Client: The target is a bacterial 2'-5' RNA ligase superfamily protein: MAEEFLMLMADFDDESQRIMSGWYEKLHAEGFVGKQTPNLPFHISLACFSLDKESEAVSEMNELAKNFKAVPVHISHIGLFAGGSVLYAAPDMNPADLLELRKSIKTEKYEQYSWTPHATILIDEPVIIQRAMPFFVESFQPFMGKITKLQLCAFWPTREIAMVNLEA

The starting minibinder is: MKRLKLPLLLSKSTKRSYYVEIESDKDFDEDSFTEEDFENLKISIYLADSEESLSSFSSSSLLSFIISFFSSLGFDVSDFS

Computed backbone of the complex, before any changes:
């Protein structure tokens, strides 16, 4: 089995999970299932690493949890790339505490694109994402979310490596 | 200019207005956009308050893209044509 990369995730609290699950459930009721990885909580990806960084990433995640408390994140808008396969909700342009958490990551990242913080709601072919968008627009409301847990996973297949709670 | 603010768009389904920003890796003012350039546009849709935004469009191909794309997403684009 050939896992491809590691992802450090910033997981939302239970209230945020309930709100975001409500958005997904409305899409699902309209027939939009999606291709997103099953059984993950809603999250913002903070960084990706190559597989050989696993021990370093675990140690760093635990150090981040000593230095950062739970992070409020205002989820303010809907986003997509016009030809893209990801439908997401996103924080304000300059989410200062979240940016500081990302900036504090010292383990060498393994990423192709500029970091654009977002919480994935649906992944599918671009035409399907575009058809889903009106339903997501209908259900979306901005809200003050909160990151309360850091989690490290390998993909694919999904392997949950480690988790740590952020203090209130 | 790499970020463009659209006039408010009305959703046909919700009857509410939305503030939309479009961001490109390429300057909107300088060159014709290719199909890849349009596909890479980052689109952000905010629920609008009562304030209106003002923007000018730099090319007819961008305007055609906006009309087609946002109409397909369920917005009223009649004010653009």
């Amino acid at each position: 089995m050939a896992e491809e990369f590691l992802m450090l995730m910033a997981d939302f609290d239970d209230e945020s999970q309930r709100i975001m699950s409500g958005w997904y459930e409305k899409l699902h009721a309209e027939g939009f299932v999606g291709k997103q990885t099953p059984n993950l909580p809603f999250h913002i990806s903070l960084a990706c690493f190559s597989l050989d960084k696993e021990s370093e990433a675990v140690s760093e995640m635990n150090e981040l949890a000593k230095n950062f408390k739970a992070v409020p994140v205002h989820i303010s808008h809907i986003g997509l790339f016009a030809g893209g396969s990801v439908l997401y909700a996103a924080p304000d342009m300059n989410p200062a505490d979240l940016l500081e958490l990302r900036k504090s990551i010292k383990t060498e990242k393994y990423e192709q694109y500029s970091w654009t913080p977002h919480a994935t709601i649906l992944i599918d072919e671009p035409v399907i994402i575009q058809r889903a968008m009106p339903f997501f627009v209908e259900s979306f409301q901005p809200f003050m979310g909160k990151i309360t847990k850091l989690q490290l996973c390998a993909f694919w297949p999904t392997r949950e490596i480690a988790m740590v709670n952020l203090e209130a | 200019m790499k970020r463009l603010k659209l006039p408010l768009l009305l959703s046909k389904s919700t009857k509410r207005s939305y503030y939309v920003e479009i961001e490109s890796d390429k300057d909107f003012d300088e060159d014709s956009f290719t199909e890849e350039d349009f596909e890479n546009l980052k689109i952000s849709i905010y629920l609008a308050d009562s304030e209106e935004s003002l923007s000018s469009f730099s090319s007819s191909s961008l305007l055609s893209f906006i009309i087609s794309f946002f109409s397909s997403l369920g917005f009223d684009v009649s004010d653009f044509s």

Consultant: Every structure and outcome here is a computed prediction, with nothing measured in a lab.

Client: Binder I43 and I45 hydrogen-bond, backbone to backbone, with target L80 and I78, while binder Y18 and F38 meet target V137 and, faintly, A82. How does binding fare in the Y18F+F38R+I43Y+I45M mutant?

Consultant: Far worse, most likely. No reliable pose emerges. Crowding those paired strands could be responsible, but none of the four changes can be singled out.

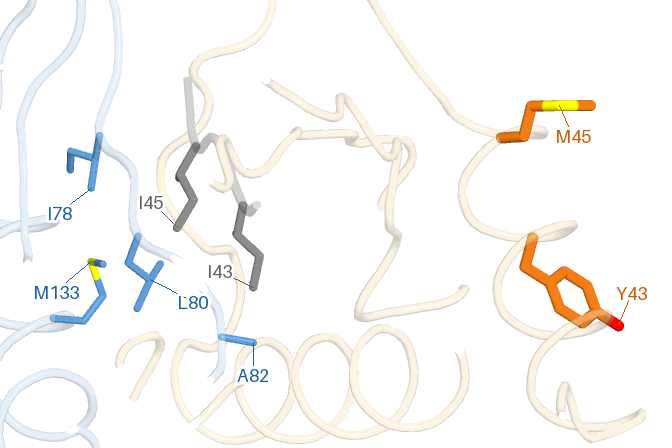
I43Y and I45M overlaid on the starting pose near target I78, L80, A82 and M133, with old side chains gray, new ones orange and target residues blue. In every panel, a dashed line is a polar contact in that particular model; the text counts only contacts that most of the models share.

Client: Binder L41 makes a backbone bond to target A82, which F38 grazes. Is F38W+L41A a weaker binder?

Consultant: Not weaker, just equivalent in the prediction. A41 keeps the bond, which needs no particular side chain, and W38 rests on target A82 as binder F65 leaves it.

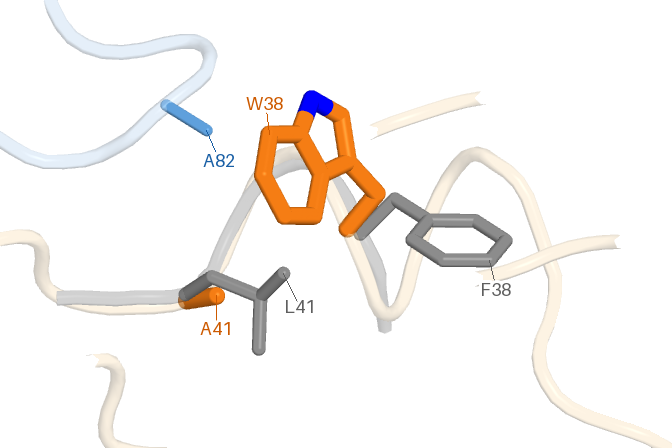
L41A and F38W beside target A82.

Client: Binder R3 touches target M93, I45 pairs with target I78, F65 touches target A82, and L73 meets target Q130 and M133. Does R3H+I45V+F65L+L73H push affinity up or down?

Consultant: Down, by prediction. V45 keeps its bond and H73 adds target P134, but H3 and L65 lose contact, which may outweigh the gain.

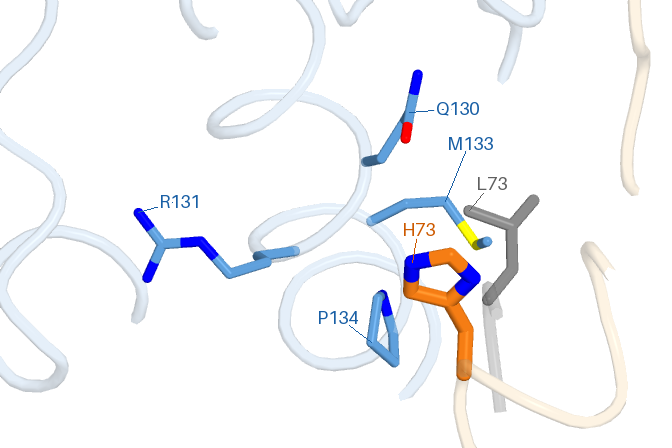
L73H near target Q130, R131, M133 and P134.

Client: Binder L41 and F65 both meet target A82. Does L41E+F65V strengthen binding?

Consultant: No, predicted binding weakens. E41 retains the backbone bond, but binder V65 and F69 fall away from A82. The smaller valine may leave the binder's helix poorly packed.

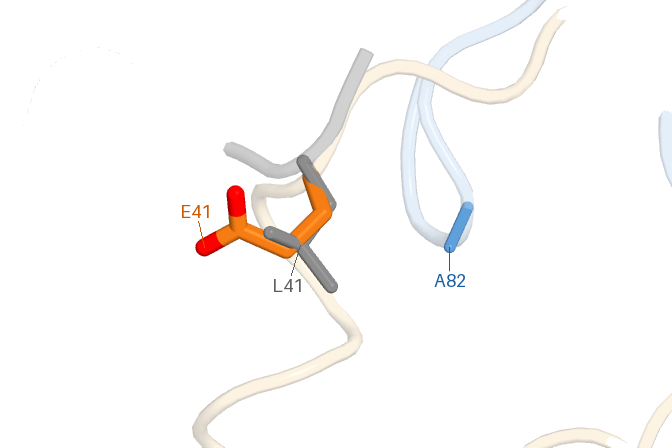
L41E beside target A82.

Client: Binder Y18 lies against target V137, and I43 against target L80 and A82. Would dropping Y18D+I43Y mean missing a better binder?

Consultant: No, drop it; modelled binding falls sharply, with no dependable pose. Both a charge beside valine and a bulky ring at 43 are plausible culprits.

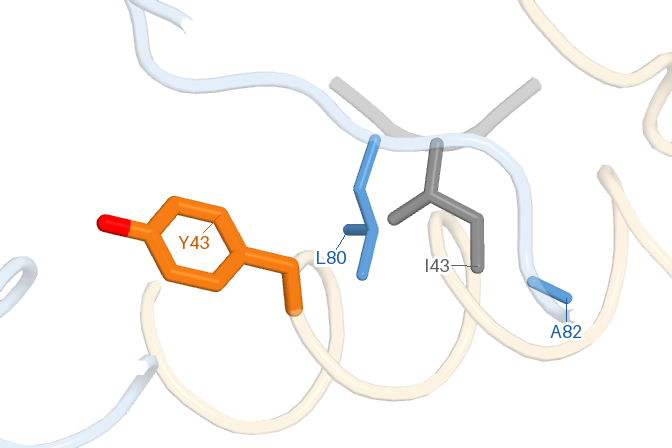
I43Y overlaid on the starting pose near target L80 and A82.

Client: Binder Y18 covers target V137, and L73 covers target Q130 and M133. Does Y18R+L73E give the target a stronger partner than the running best?

Consultant: No, a much weaker one is predicted. The pose shifts: R18 touches target V137 and bonds to its backbone, while E73 reaches only target P134. Charges probably suit this greasy patch poorly.

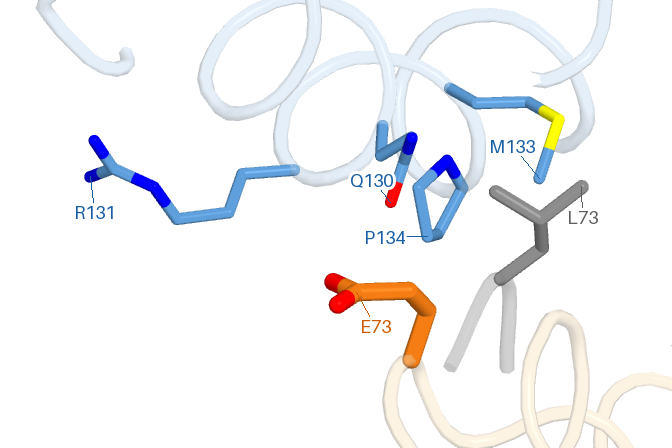
L73E near target Q130, R131, M133 and P134.

Client: Binder L41, I43 and I45 pair with target A82, L80 and I78, and Y46 touches target H77. Does binding improve or suffer with L41V+I43D+I45E+Y46H?

Consultant: It most likely suffers badly, with no credible pose. Two acids would be costly to bury along a hydrophobic strand.

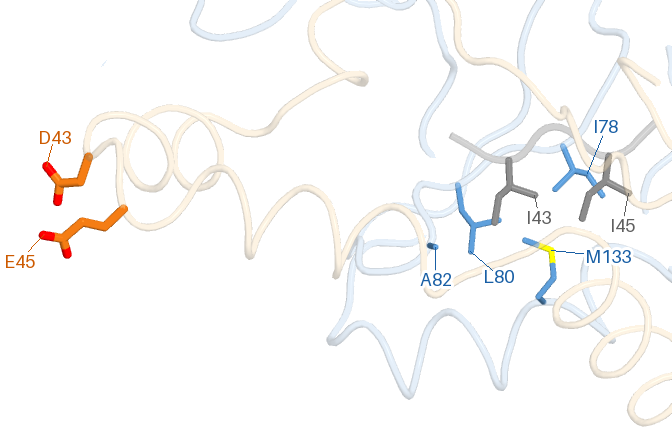
I43D and I45E overlaid on the starting pose near target I78, L80, A82 and M133.

Client: Binder I43 sits against target L80, and Y46 against target H77. Is I43W+Y46S weaker?

Consultant: Yes, far weaker in the prediction, and its placement is uncertain. Tryptophan may not fit, and serine gives up a ring that can cover histidine.

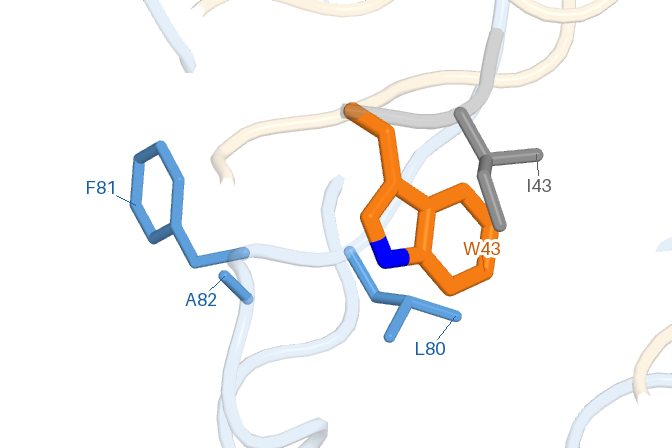
I43W near target L80, F81 and A82.

Client: Binder E21 skims target M93, while F38, L41 and F69 gather around target A82. Does E21D+F38T+L41P+F69L move affinity up or down?

Consultant: Steeply down, as modelled, with no trustworthy pose. Proline lacks an amide hydrogen and constrains the backbone, so it may disrupt the pairing.

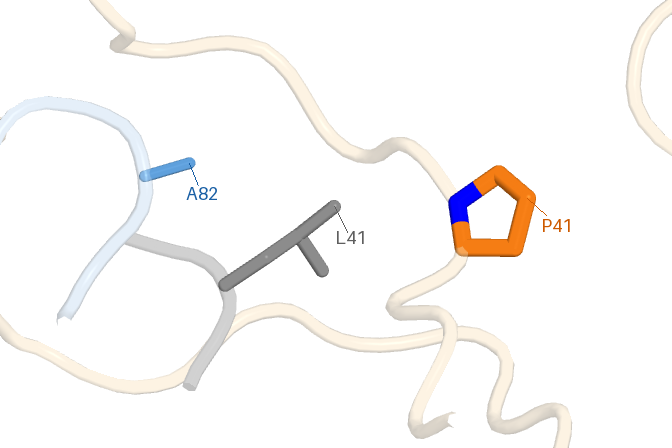
L41P overlaid on the starting pose beside target A82.

Client: Returning to binder L41 and F65, both at target A82, does L41H+F65L strengthen binding?

Consultant: No, expected binding gets far weaker, and no convincing pose forms. Shrinking F65 again accompanies a loss, though histidine may contribute.

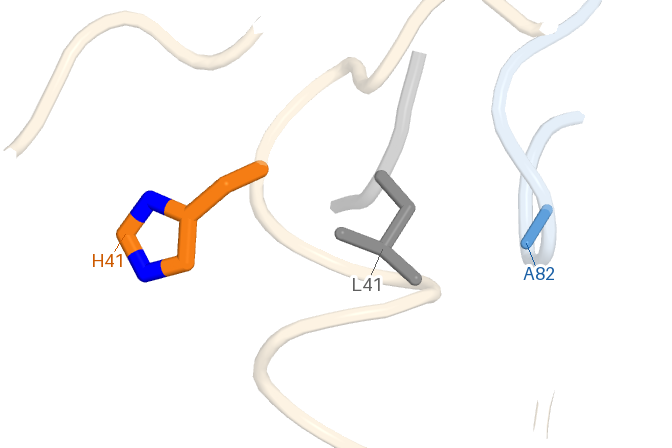
L41H overlaid on the starting pose beside target A82.

Client: Binder S13 and F38 only brush target P134 and A82, respectively. Would I miss anything by dropping S13P+F38L?

Consultant: No, it is expected to bind about the same. P13 takes over target E138 from binder T14, and L38 stays marginal. Both positions seem tolerant.

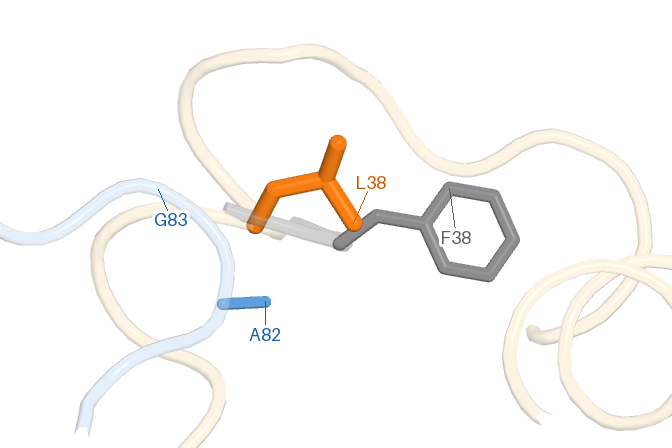
F38L near target A82 and G83.

Client: Binder S13 and E21 graze target P134 and M93; F65 and F69 touch target A82, with F69 also at target Q130. Is S13Y+E21Y+F65I+F69V a stronger partner?

Consultant: No, a weaker one, by prediction. Y13 settles on target P134, but the other three make no lasting contact. Losing two rings probably loosens the helix's packing.

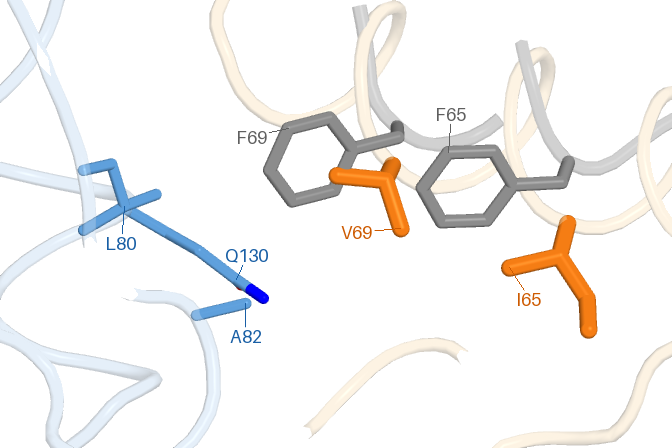
F69V and F65I near target L80, A82 and Q130.

Client: Binder K42 lies on target F81 and T116, and F75 on target V137. Does binding gain or lose with K42T+F75Y?

Consultant: Most likely neither. T42 keeps target F81, and Y75 moves to target M133 and P134, so the hydrophobic cover seems preserved.

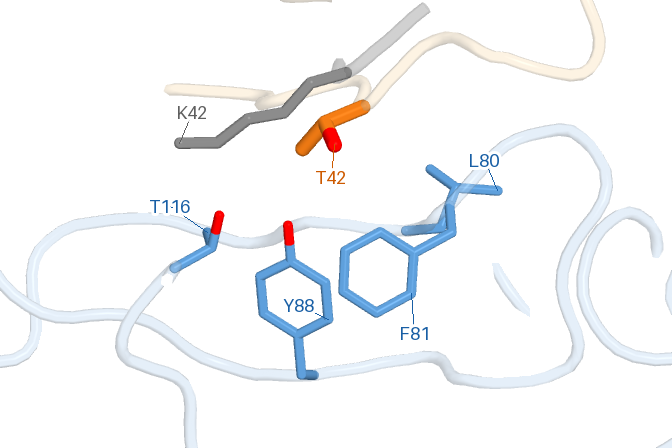
K42T near target L80, F81, Y88 and T116.

Client: Binder T14, F38, E39 and Y46 meet target E138, A82, G83 and H77, respectively. Is T14L+F38E+E39V+Y46E weaker?

Consultant: Yes, predicted to be far weaker, without a settled pose. Removing the ring beside target H77 is one suspect among four.

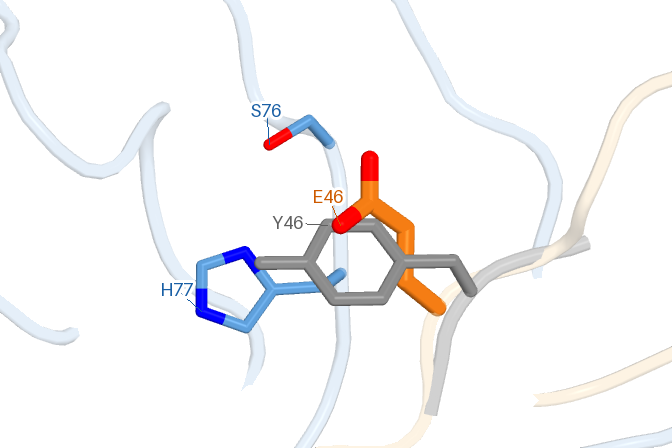
Y46E near target S76 and H77.

Client: Binder Y18 touches target V137, E39 and I45 make backbone bonds to target G83 and I78, and L54 has no stable contact. Does Y18F+E39K+I45L+L54F push affinity up or down?

Consultant: Up, by prediction, so it becomes the running best. F18 and K39 keep the old contacts, F54 stays clear, and L45 adds target M133. Binder R16 also bonds to the backbone of target V137 and F140. Closer hydrophobic packing may help, but no change is isolated.

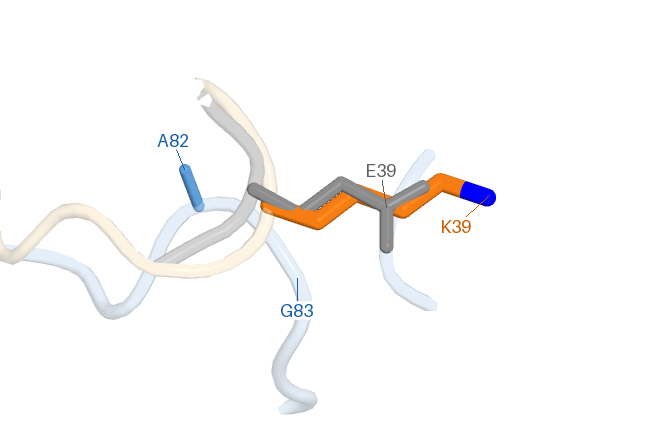
E39K near target A82 and G83.

Client: In this running best, binder L73 touches target Q130 and R131, while E30, D49 and E52 make no steady contact. Does adding E30D+D49L+E52I+L73A strengthen binding?

Consultant: No, computed binding gets much weaker. A73 touches target M133 instead, and the others remain off the interface. Leucine's bulk may be missed, though the loop changes could affect the fold.

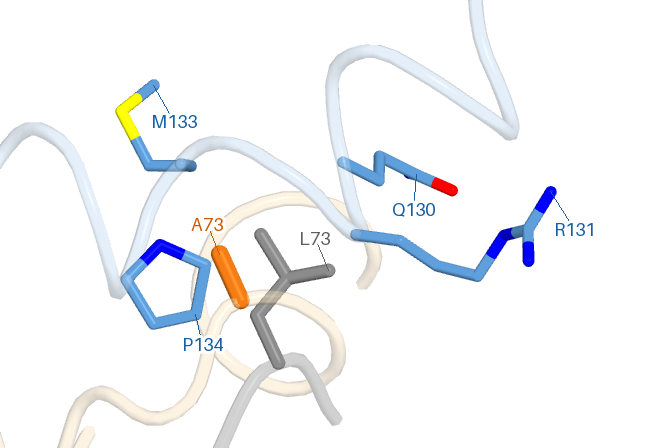
L73A near target Q130, R131, M133 and P134.

Client: Binder S11 has no lasting target contact, and L41 bonds to target A82. Would dropping S11D+L41V mean missing a better binder?

Consultant: Yes, keep it; it is predicted to bind better and becomes the running best. V41 keeps the bond and D11 stays clear, while binder T14 regains target E138 and L45 nestles against target I78. Valine favors extended backbones, which may help, but the contacts don't settle the cause.

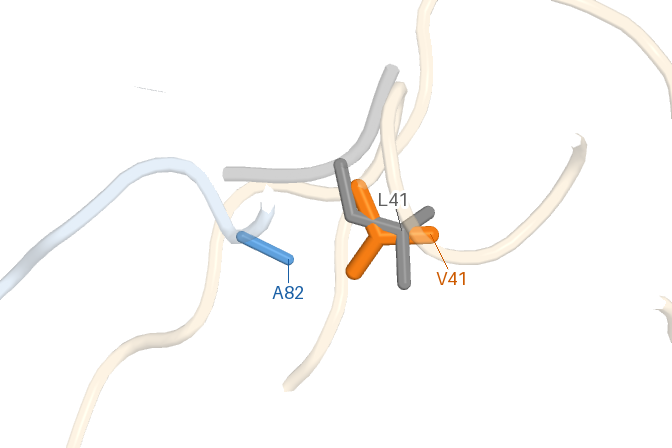
L41V beside target A82.

Client: Which mutant is best overall?

Consultant: That one, with a confident modelled interface and far better predicted binding than the start. It carries S11D+Y18F+E39K+L41V+I45L+L54F: MKRLKLPLLLDKSTKRSFYVEIESDKDFDEDSFTEEDFKNVKISLYLADSEESFSSFSSSSLLSFIISFFSSLGFDVSDFS

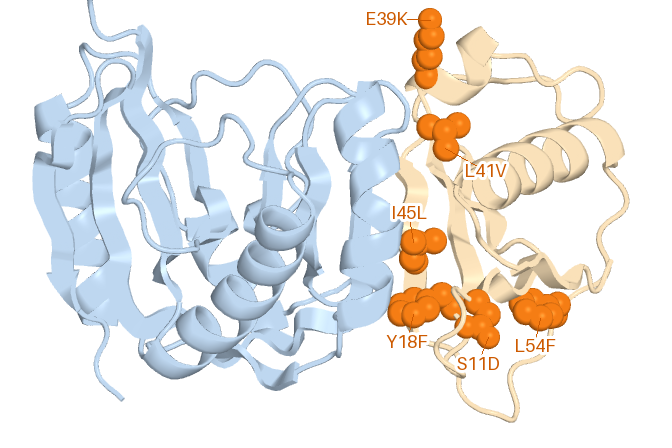
The final complex, with the target pale blue, the binder pale orange and side chains that differ from the start as orange spheres.

Client: What does this target want from a binder?

Consultant: The predictions favor backbone pairing of binder positions 39, 41, 43 and 45 with target G83, A82, L80 and I78. That suits valine at 41, isoleucine at 43 and leucine at 45, with Y46 covering target H77.

They also favor hydrophobic side chains, binder F18, F69, F70, L73 and F75, over the target helix from Q130 to V137. At the rim, binder K12 forms a salt bridge with target E138, and R16 bonds to the nearby target backbone.

The predictions argue against charges at binder 18, 43, 45 and 73, large rings at 43, proline at 41, and replacing Y46, F65 or F69. F65 has no final target contact, so it may support the fold. These warnings come from combined changes and need caution: Y18F and L41V each appear in a mutant with no reliable pose, yet both belong to the best design.